Researcher: A protein surface that mixes greasy side chains with polar groups poses a chemical problem: a binder has to cover the first without leaving the second stripped of water and unpaired. Our site is on a restriction endonuclease from Moraxella lacunata, and the design is a 65-residue helical minibinder.

The target sequence is: MFMDCSKTKQDFENFVENHLGADKLKQLKNIHRGGINNLKGAQYEQYYLLFKTFEIANNATLDLSKQYLETQVYGFVDDIAYIDKQNNIKYSYQAKNSNGQTADWNNEQEQRFLQQRKIDLDFFGFSDSYCYLLVSDISKADINKTKITHTNFTCEFFPCYTKVVDLLGHKPFKEYIYNLIEPNATLD

The starting binder is: MDEEKLKMLAVIISIVENVVDRLKRNRENSIGLNPDRVIAWLESILAELKEDAEEVKEELEEEEE

Modelled complex:
């Protein structure tokens, strides 16, 4: 988060330790190390980042100079973050780029989402915070949605593509591109 | 069809280039933000897009001949 230069990494770690406990600070550091070490397997997340870029660009109500994307953030839900400074809302995404059973919603994932929301509201000062589980299997997304009970948390389906050009087969992405071809579109 | 695909790729490339340029102009360190990784990811995607666009362009030129 670049919006508050008076807050440091140490201030953040102190907040986590004081308000969530030393075990959660250790968990936070382990999550971040794991995210950094997994950069080679990030294609699923990279393609979602591209998709999100165009989704944001397609929303005419947004001042694009106040919209920010981040990846591999220092946090409990760390794969991707979208920060809407215009409305002061943060969205965090945890990607499960497997079509196996490891993408199931569970208590550990819920606790990470709760902790992420707490730091977003109480340390970073966002007005609201949302957390998403991204899965590459639509049936798992549907099942996970039935298990998620918190109104700020949900599961989203995004297909696992192997080439960037294949995203043109994703109907929402293709529609965003068509809307931007119009002669009077002004993006940036 | 291939002309439409090339047009769509050109729009995507232009927009990604603009996003990368903005991120580079606005580089500032803060807690929980790492714009260098997003820049690197988008530049990698941009290289893929340009390669795909060249392939589509070559296919169109072969069809015209």
């Amino acid at each position: 988060m670049f919006m508050d230069c008076s807050k440091t990494k140490q201030d953040f770690e102190n907040f986590v330790e004081n308000h969530l406990g030393a075990d959660k600070l250790k968990q936070l550091k382990n999550i971040h190390r794991g995210g950094i070490n997994n950069l080679k397997g990030a294609q699923y997340e990279q393609y979602y980042l591209l998709f999100k870029t165009f989704e944001i660009a397609n929303n005419a109500t947004l001042d694009l100079s106040k919209q920010y994307l981040e990846t591999q953030v220092y946090g409990f839900v760390d794969d991707i973050a979208y920060i809407d400074k215009q409305n002061n809302i943060k969205y965090s995404y945890q990607a499960k780029n497997s079509n196996g059973q490891t993408a199931d919603w569970n208590n550990e994932q819920e606790q990470r989402f709760l902790q992420q929301r707490k730091i977003d509201l109480d340390f970073f000062g966002f007005s609201d915070s949302y957390c998403y589980l991204l899965v590459s299997d639509i049936s798992k997304a549907d099942i996970n949605k039935t298990k998620i009970t918190h109104t700020n948390f949900t599961c989203e389906f995004f297909p696992c593509y192997t080439k960037v050009v294949d995203l043109l087969g994703h109907k929402p992405f293709k529609e965003y591109i068509y809307n931007l071809i119009e002669p009077n579109a002004t993006l940036d | 069809m291939d002309e439409e695909k090339l047009k769509m790729l050109a729009v995507i490339i232009s927009i990604v280039e603009n996003v990368v340029d903005r991120l580079k102009r606005n580089r500032e360190n803060s807690i929980g933000l790492n714009p260098d990784r997003v820049i690197a990811w988008l530049e990698s995607i941009l290289a893929e897009l340009k390669e795909d666009a060249e392939e589509v362009k070559e296919e169109l030129e072969e069809e015209e001949e």

Modeller: The structures and binding outcomes here are all computed, with no experimental measurement behind them. Each round is compared with the parent sequence, meaning the best design up to that point.

Researcher: Would K5T, in the binder's first helix, help or hurt?

Modeller: It is predicted to help, and it joins the parent sequence. Lysine and threonine alike only graze target V165 and L168, so the local contacts don't explain the gain. Elsewhere, binder M1 now meets target V165 and binder E55 forms a salt bridge with target K163, which may contribute.

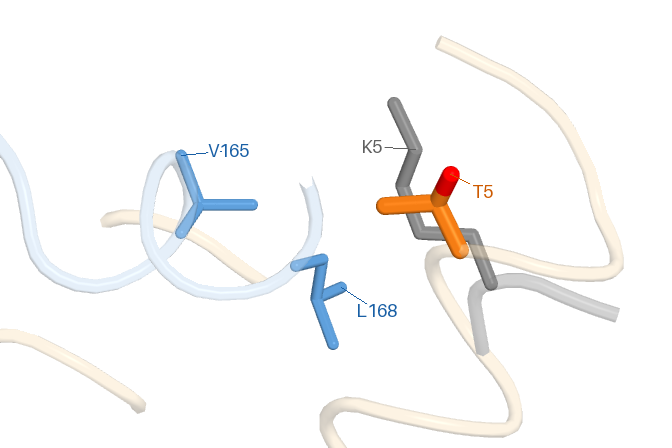
Binder K5T near target V165 and L168, with the old side chain gray, the new one orange and target residues blue. Dashes in these pictures mark polar contacts in a single prediction; some don't hold up in repeat predictions, and the text doesn't count them.

Researcher: Were the binder to carry I15V in the first helix and W41A in the second, how would it fare?

Modeller: Better, by prediction, and both are kept. Binder V15 retains target F54 but gives up L180. A41 keeps target Q46 while shedding the tryptophan's contacts with E45, L49 and T71, and binder V11 gains target I177. Less bulk may let the helices seat more comfortably, but neither substitution can be credited alone.

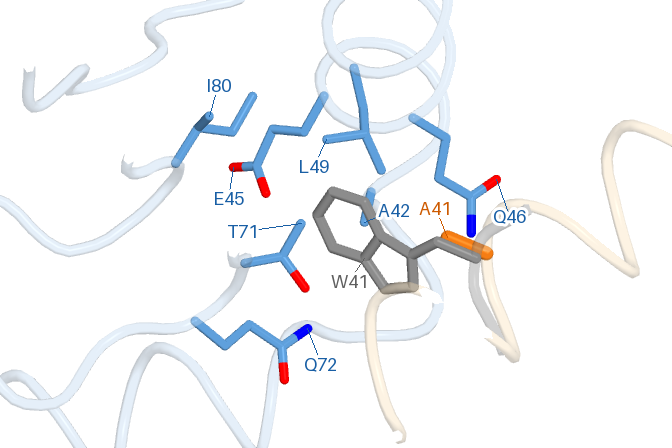
Binder W41A with target residues including E45, Q46, L49 and T71.

Researcher: Claim: E48V, in the second helix, makes a better binder. Agree or disagree?

Modeller: Disagree; predicted binding is far worse. Binder E48 hydrogen-bonds to target Y47 and rests against V164. Valine's side chain cannot make that bond, a plausible cause, though this variant's placement is too uncertain to describe its contacts.

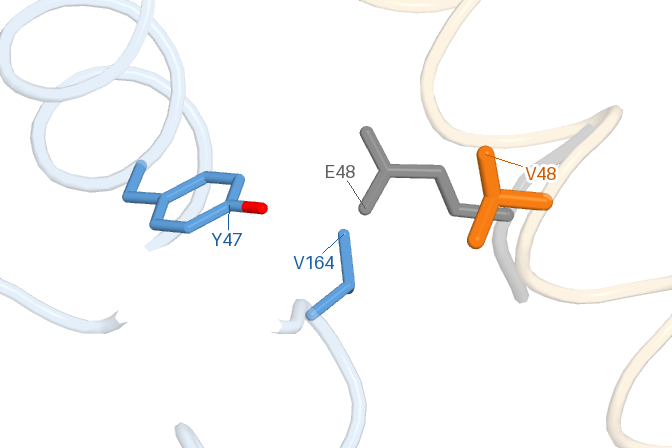
Binder E48V with target Y47 and V164.

Researcher: What happens if we go with L49Y, at the next binder position?

Modeller: Modelled binding gets much weaker. The leucine lies against target V164, while the tyrosine variant has no reliable bound arrangement. I infer that a large ring with a hydroxyl fits poorly in this nonpolar spot.

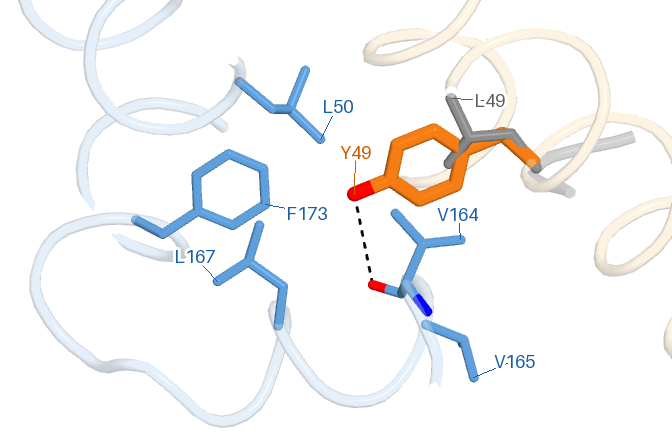
Binder L49Y with target L50, V164, V165, L167 and F173.

Researcher: What's the likely effect of V16L in the first helix?

Modeller: A predicted loss in binding, so valine stays. It only brushes target L50 and F54, whereas leucine presses against both. Binder L33 also gains target M3, and binder E48 bonds to the backbone of target V164. These added contacts don't explain the loss.

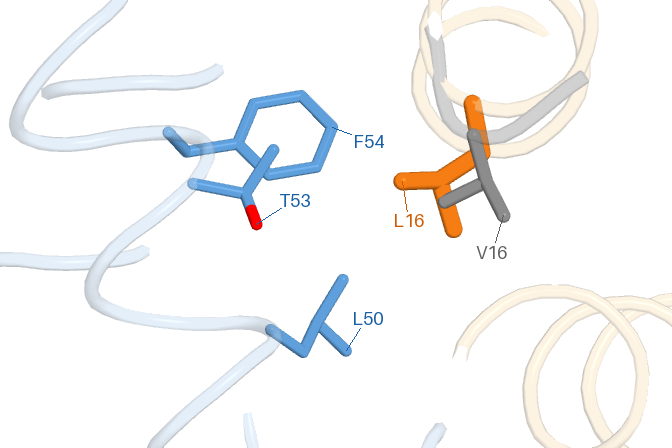
Binder V16L with target L50, T53 and F54.

Researcher: Would R37K, in the second helix, help or hurt?

Modeller: Neither, really, in the prediction, and arginine is retained. Both side chains lie against target Q72, and lysine adds a hydrogen bond to it. One long, positively charged residue seems able to stand in for the other.

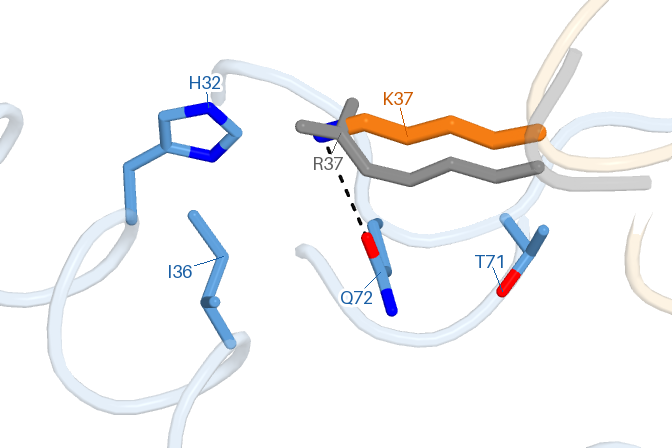
Binder R37K with target H32, I36, T71 and Q72.

Researcher: Were the binder to carry E48N, how would it compare with the parent sequence?

Modeller: It is expected to bind far worse. The shorter, neutral asparagine loses the hydrogen bond to target Y47 and scarcely reaches either Y47 or V164, although binder I45 picks up that valine. Together with E48V, this suggests that polarity alone is insufficient, and that glutamate's reach or charge matters.

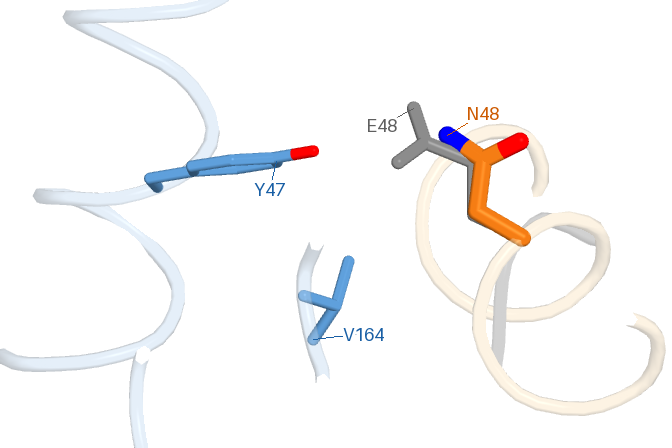
Binder E48N with target Y47 and V164.

Researcher: Claim: I12F, in the first helix, improves binding. Agree or disagree?

Modeller: Disagree; the computed result is much worse. Isoleucine sits among target F54, F173 and I177, and phenylalanine adds L50 and L168. Binder L9 and L33 gain contacts too, but binder D52 loses its hydrogen bond to the backbone of target V165. The ring may wedge the binder out of its preferred position.

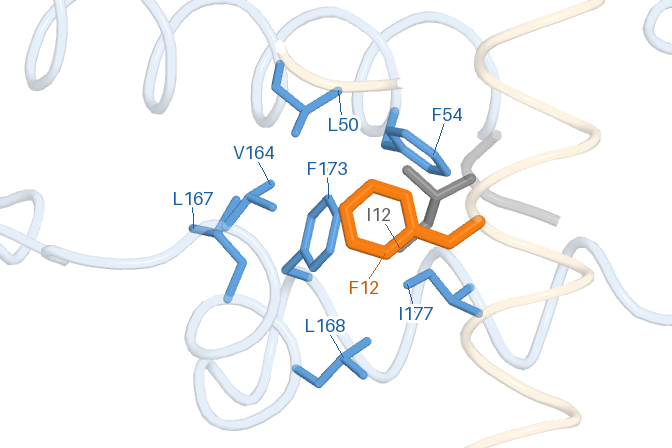
Binder I12F with target residues including L50, F54, L168, F173 and I177.

Researcher: What happens with I45F in the second helix?

Modeller: Predicted binding weakens sharply. Isoleucine contacts target Q46 and L50, and the ring extends to Y47 and V164 as well. Meanwhile target V165 loses both its contact with binder L9 and its backbone bond to binder D52. Extra bulk here seems to disturb the fit farther along.

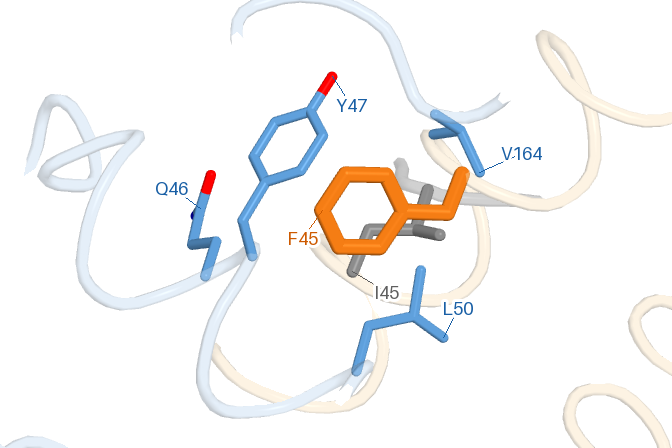
Binder I45F with target Q46, Y47, L50 and V164.

Researcher: What's the likely effect of L9M in the first helix with A41N in the second?

Modeller: A loss in modelled binding, so neither is kept. Methionine touches target V165 as leucine does. Asparagine retains alanine's contact with target Q46, reaches L49, and hydrogen-bonds to Q46 and T71. Binder I45 and E48 gain interactions with target V164, but binder D52 again loses its backbone bond. That may outweigh the gains, though I can't assign it to either substitution.

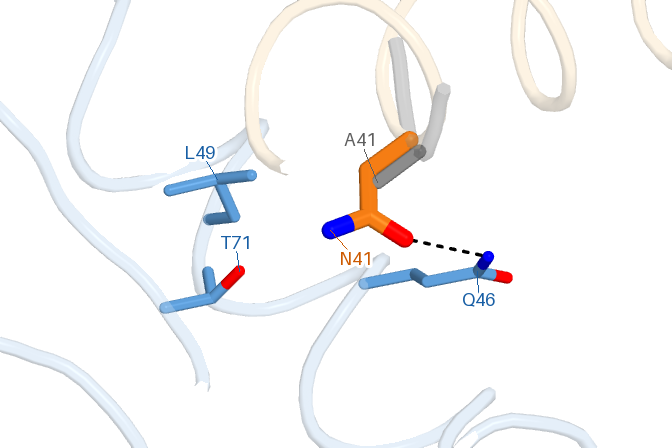
Binder A41N with target Q46, L49 and T71.

Researcher: Would R37V help or hurt?

Modeller: It is predicted to hurt badly. Valine keeps arginine's contact with target Q72 and adds T71, while binder V11 loses target I177. Since lysine is tolerated, this position probably favors length, positive charge or both. Valine also tends to suit helices less well.

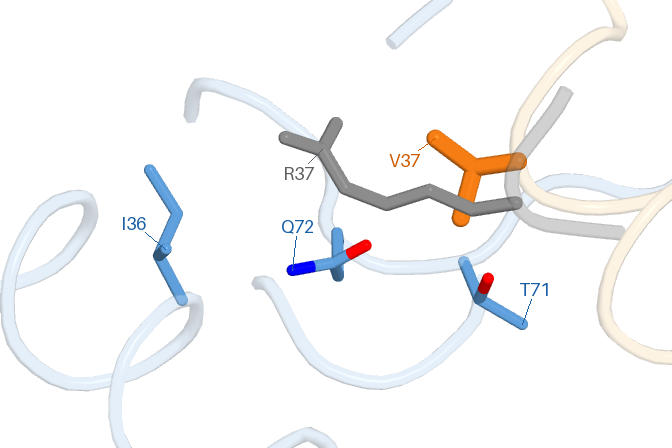
Binder R37V with target I36, T71 and Q72.

Researcher: Were the first helix to carry K7L, how would the binder fare?

Modeller: Its expected binding is on par with the parent sequence, which keeps lysine. That lysine leans on target I181, whereas leucine makes no persistent target contact, so the interaction appears dispensable.

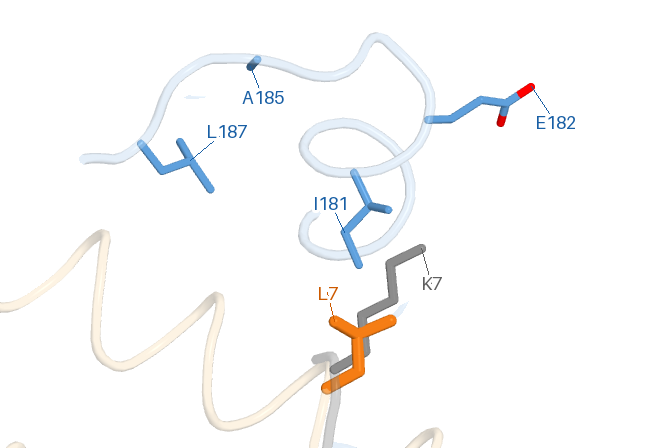
Binder K7L with target I181, E182, A185 and L187.

Researcher: Claim: M8L, one position along, gives a better binder. Agree or disagree?

Modeller: Agree, it is predicted to bind better, and it is carried forward. Methionine contacts target L168, K174, I177 and Y178. Leucine keeps all but I177 in this comparison, and binder L9 gains target L168. The less flexible leucine may cover this patch at a smaller cost in lost motion.

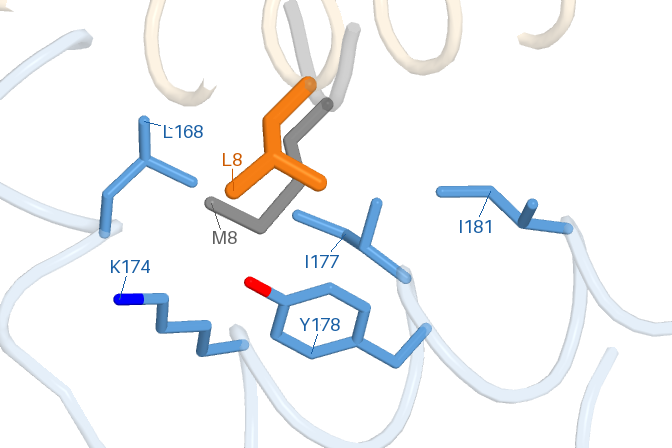
Binder M8L with target L168, K174, I177, Y178 and I181.

Researcher: What happens if we go with L33F in the loop between the helices?

Modeller: Computed binding is roughly unchanged, and leucine stays. Both residues touch target Y68, and the ring also reaches E70 without evident benefit.

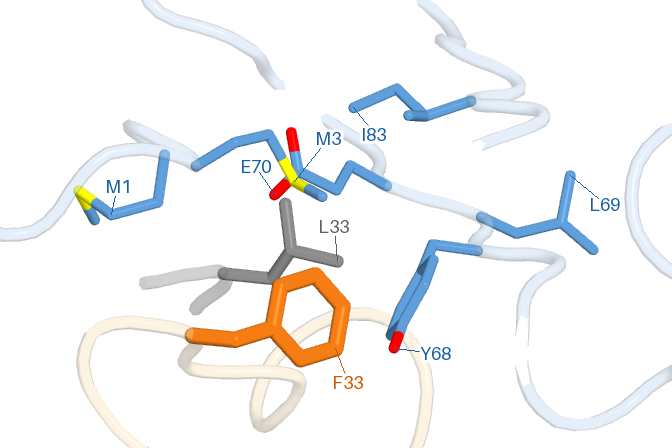
Binder L33F with target residues including M3, Y68, L69 and E70.

Researcher: What's the likely effect of L42Y in the second helix?

Modeller: A predicted gain, and tyrosine enters the parent sequence. Leucine hardly reaches target L49, whereas tyrosine lies against it and hydrogen-bonds to target T53. Binder I12 also gains target L50, and binder V38 gains target L49. A ring tipped with a hydroxyl seems well matched to a nonpolar surface with a polar partner beside it.

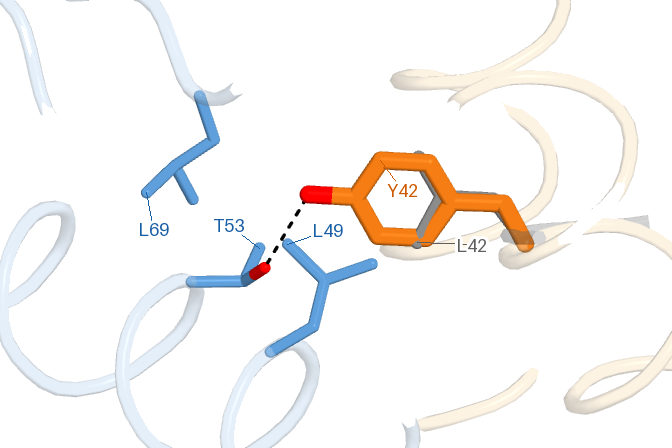
Binder L42Y with target L49, T53 and L69.

Researcher: Would M1F, at the binder's amino terminus, help or hurt?

Modeller: Neither, as modelled, so methionine remains. Either side chain rests on target V165, and the ring finds no additional partner.

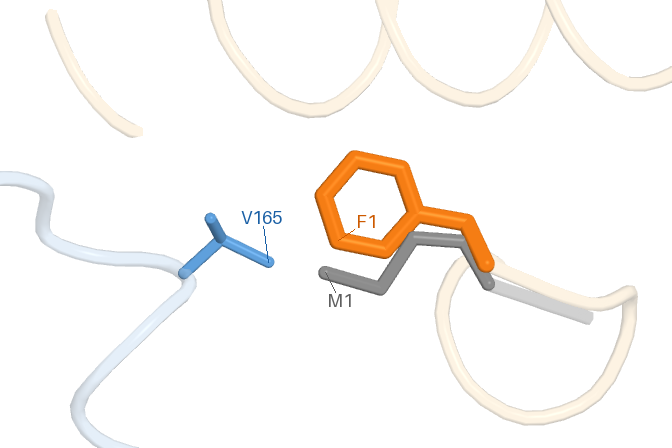
Binder M1F with target V165.

Researcher: Were the binder to carry L8V and I45F together, how would it fare?

Modeller: Far worse, by prediction. In this parent sequence, binder L8 contacts target L168, K174, I177 and Y178, and valine drops K174. Phenylalanine again adds target Y47 and V164. Binder A41 and E48 gain interactions, but binder L9 loses target V165 and L168, and binder V11 loses target I177. The earlier result for I45F alone makes it a suspect, while the effect of L8V is unresolved.

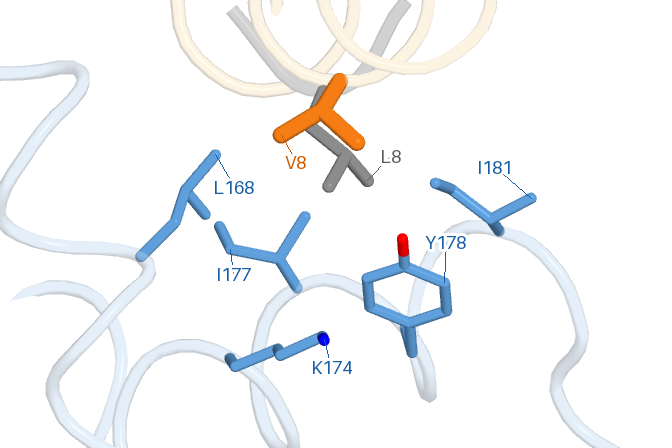
Binder L8V with target L168, K174, I177, Y178 and I181.

Researcher: Claim: L9Q with E48R beats the parent sequence. Agree or disagree?

Modeller: Disagree; expected binding is much poorer. Glutamine keeps target V165 but loses L168. Arginine keeps target V164 but loses Y47, hydrogen bond included, and a new bond from binder S44 to target Q46 doesn't rescue the design. This fits a preference for glutamate at binder position 48, though putting polar glutamine on a greasy patch could also cost.

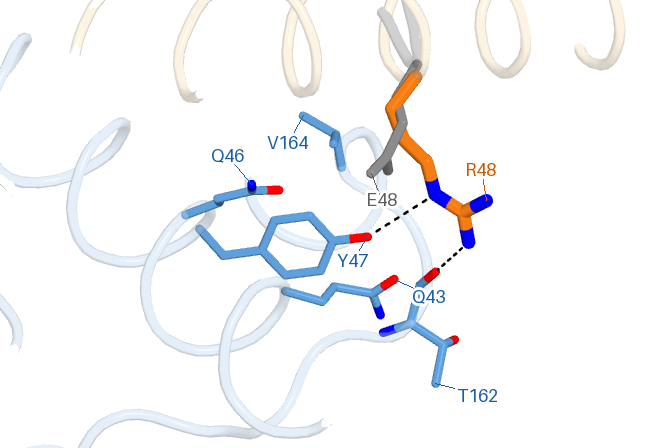
Binder E48R with target Q43, Q46, Y47, T162 and V164.

Researcher: Which design comes out best overall?

Modeller: The one carrying K5T, M8L, I15V, W41A and L42Y. It is predicted to bind far better than the starting binder, and its interface is modelled with confidence.

Its sequence is: MDEETLKLLAVIISVVENVVDRLKRNRENSIGLNPDRVIAAYESILAELKEDAEEVKEELEEEEE

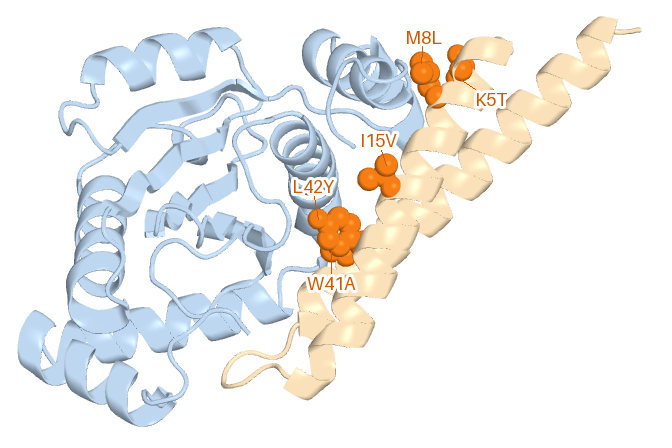
The whole final complex, with the target pale blue, the binder pale orange and side chains that differ from the start as orange spheres.

Researcher: So what does this target want from a binder?

Modeller: The predictions favor moderately sized aliphatic side chains at the core. On the binder's first helix, L8, L9, V11, I12 and V15 cover a target surface that includes L50, F54, V165, L168, F173, I177 and I181. On the second, binder I45 meets target Q46 and L50, and binder L49 meets target V164. Threonine is favored at binder position 5, and the smaller V15 and A41 are supported as a pair.

They also favor well-placed polar groups: glutamate at binder position 48 for target Y47, tyrosine at 42 for target L49 and T53, and arginine or lysine at 37 beside target Q72. Binder D52 bonds to the backbone of target V164 and V165, and binder E55 pairs with target K163, though neither binder position is varied directly.

Binder positions 1, 7 and 33 tolerate the substitutions tried. The predictions argue against aromatic rings at binder positions 12, 45 and 49, leucine at 16, valine at 37, and replacing E48. Added contact at one position often comes with weaker predicted binding, so judge a larger side chain by what happens across the whole interface.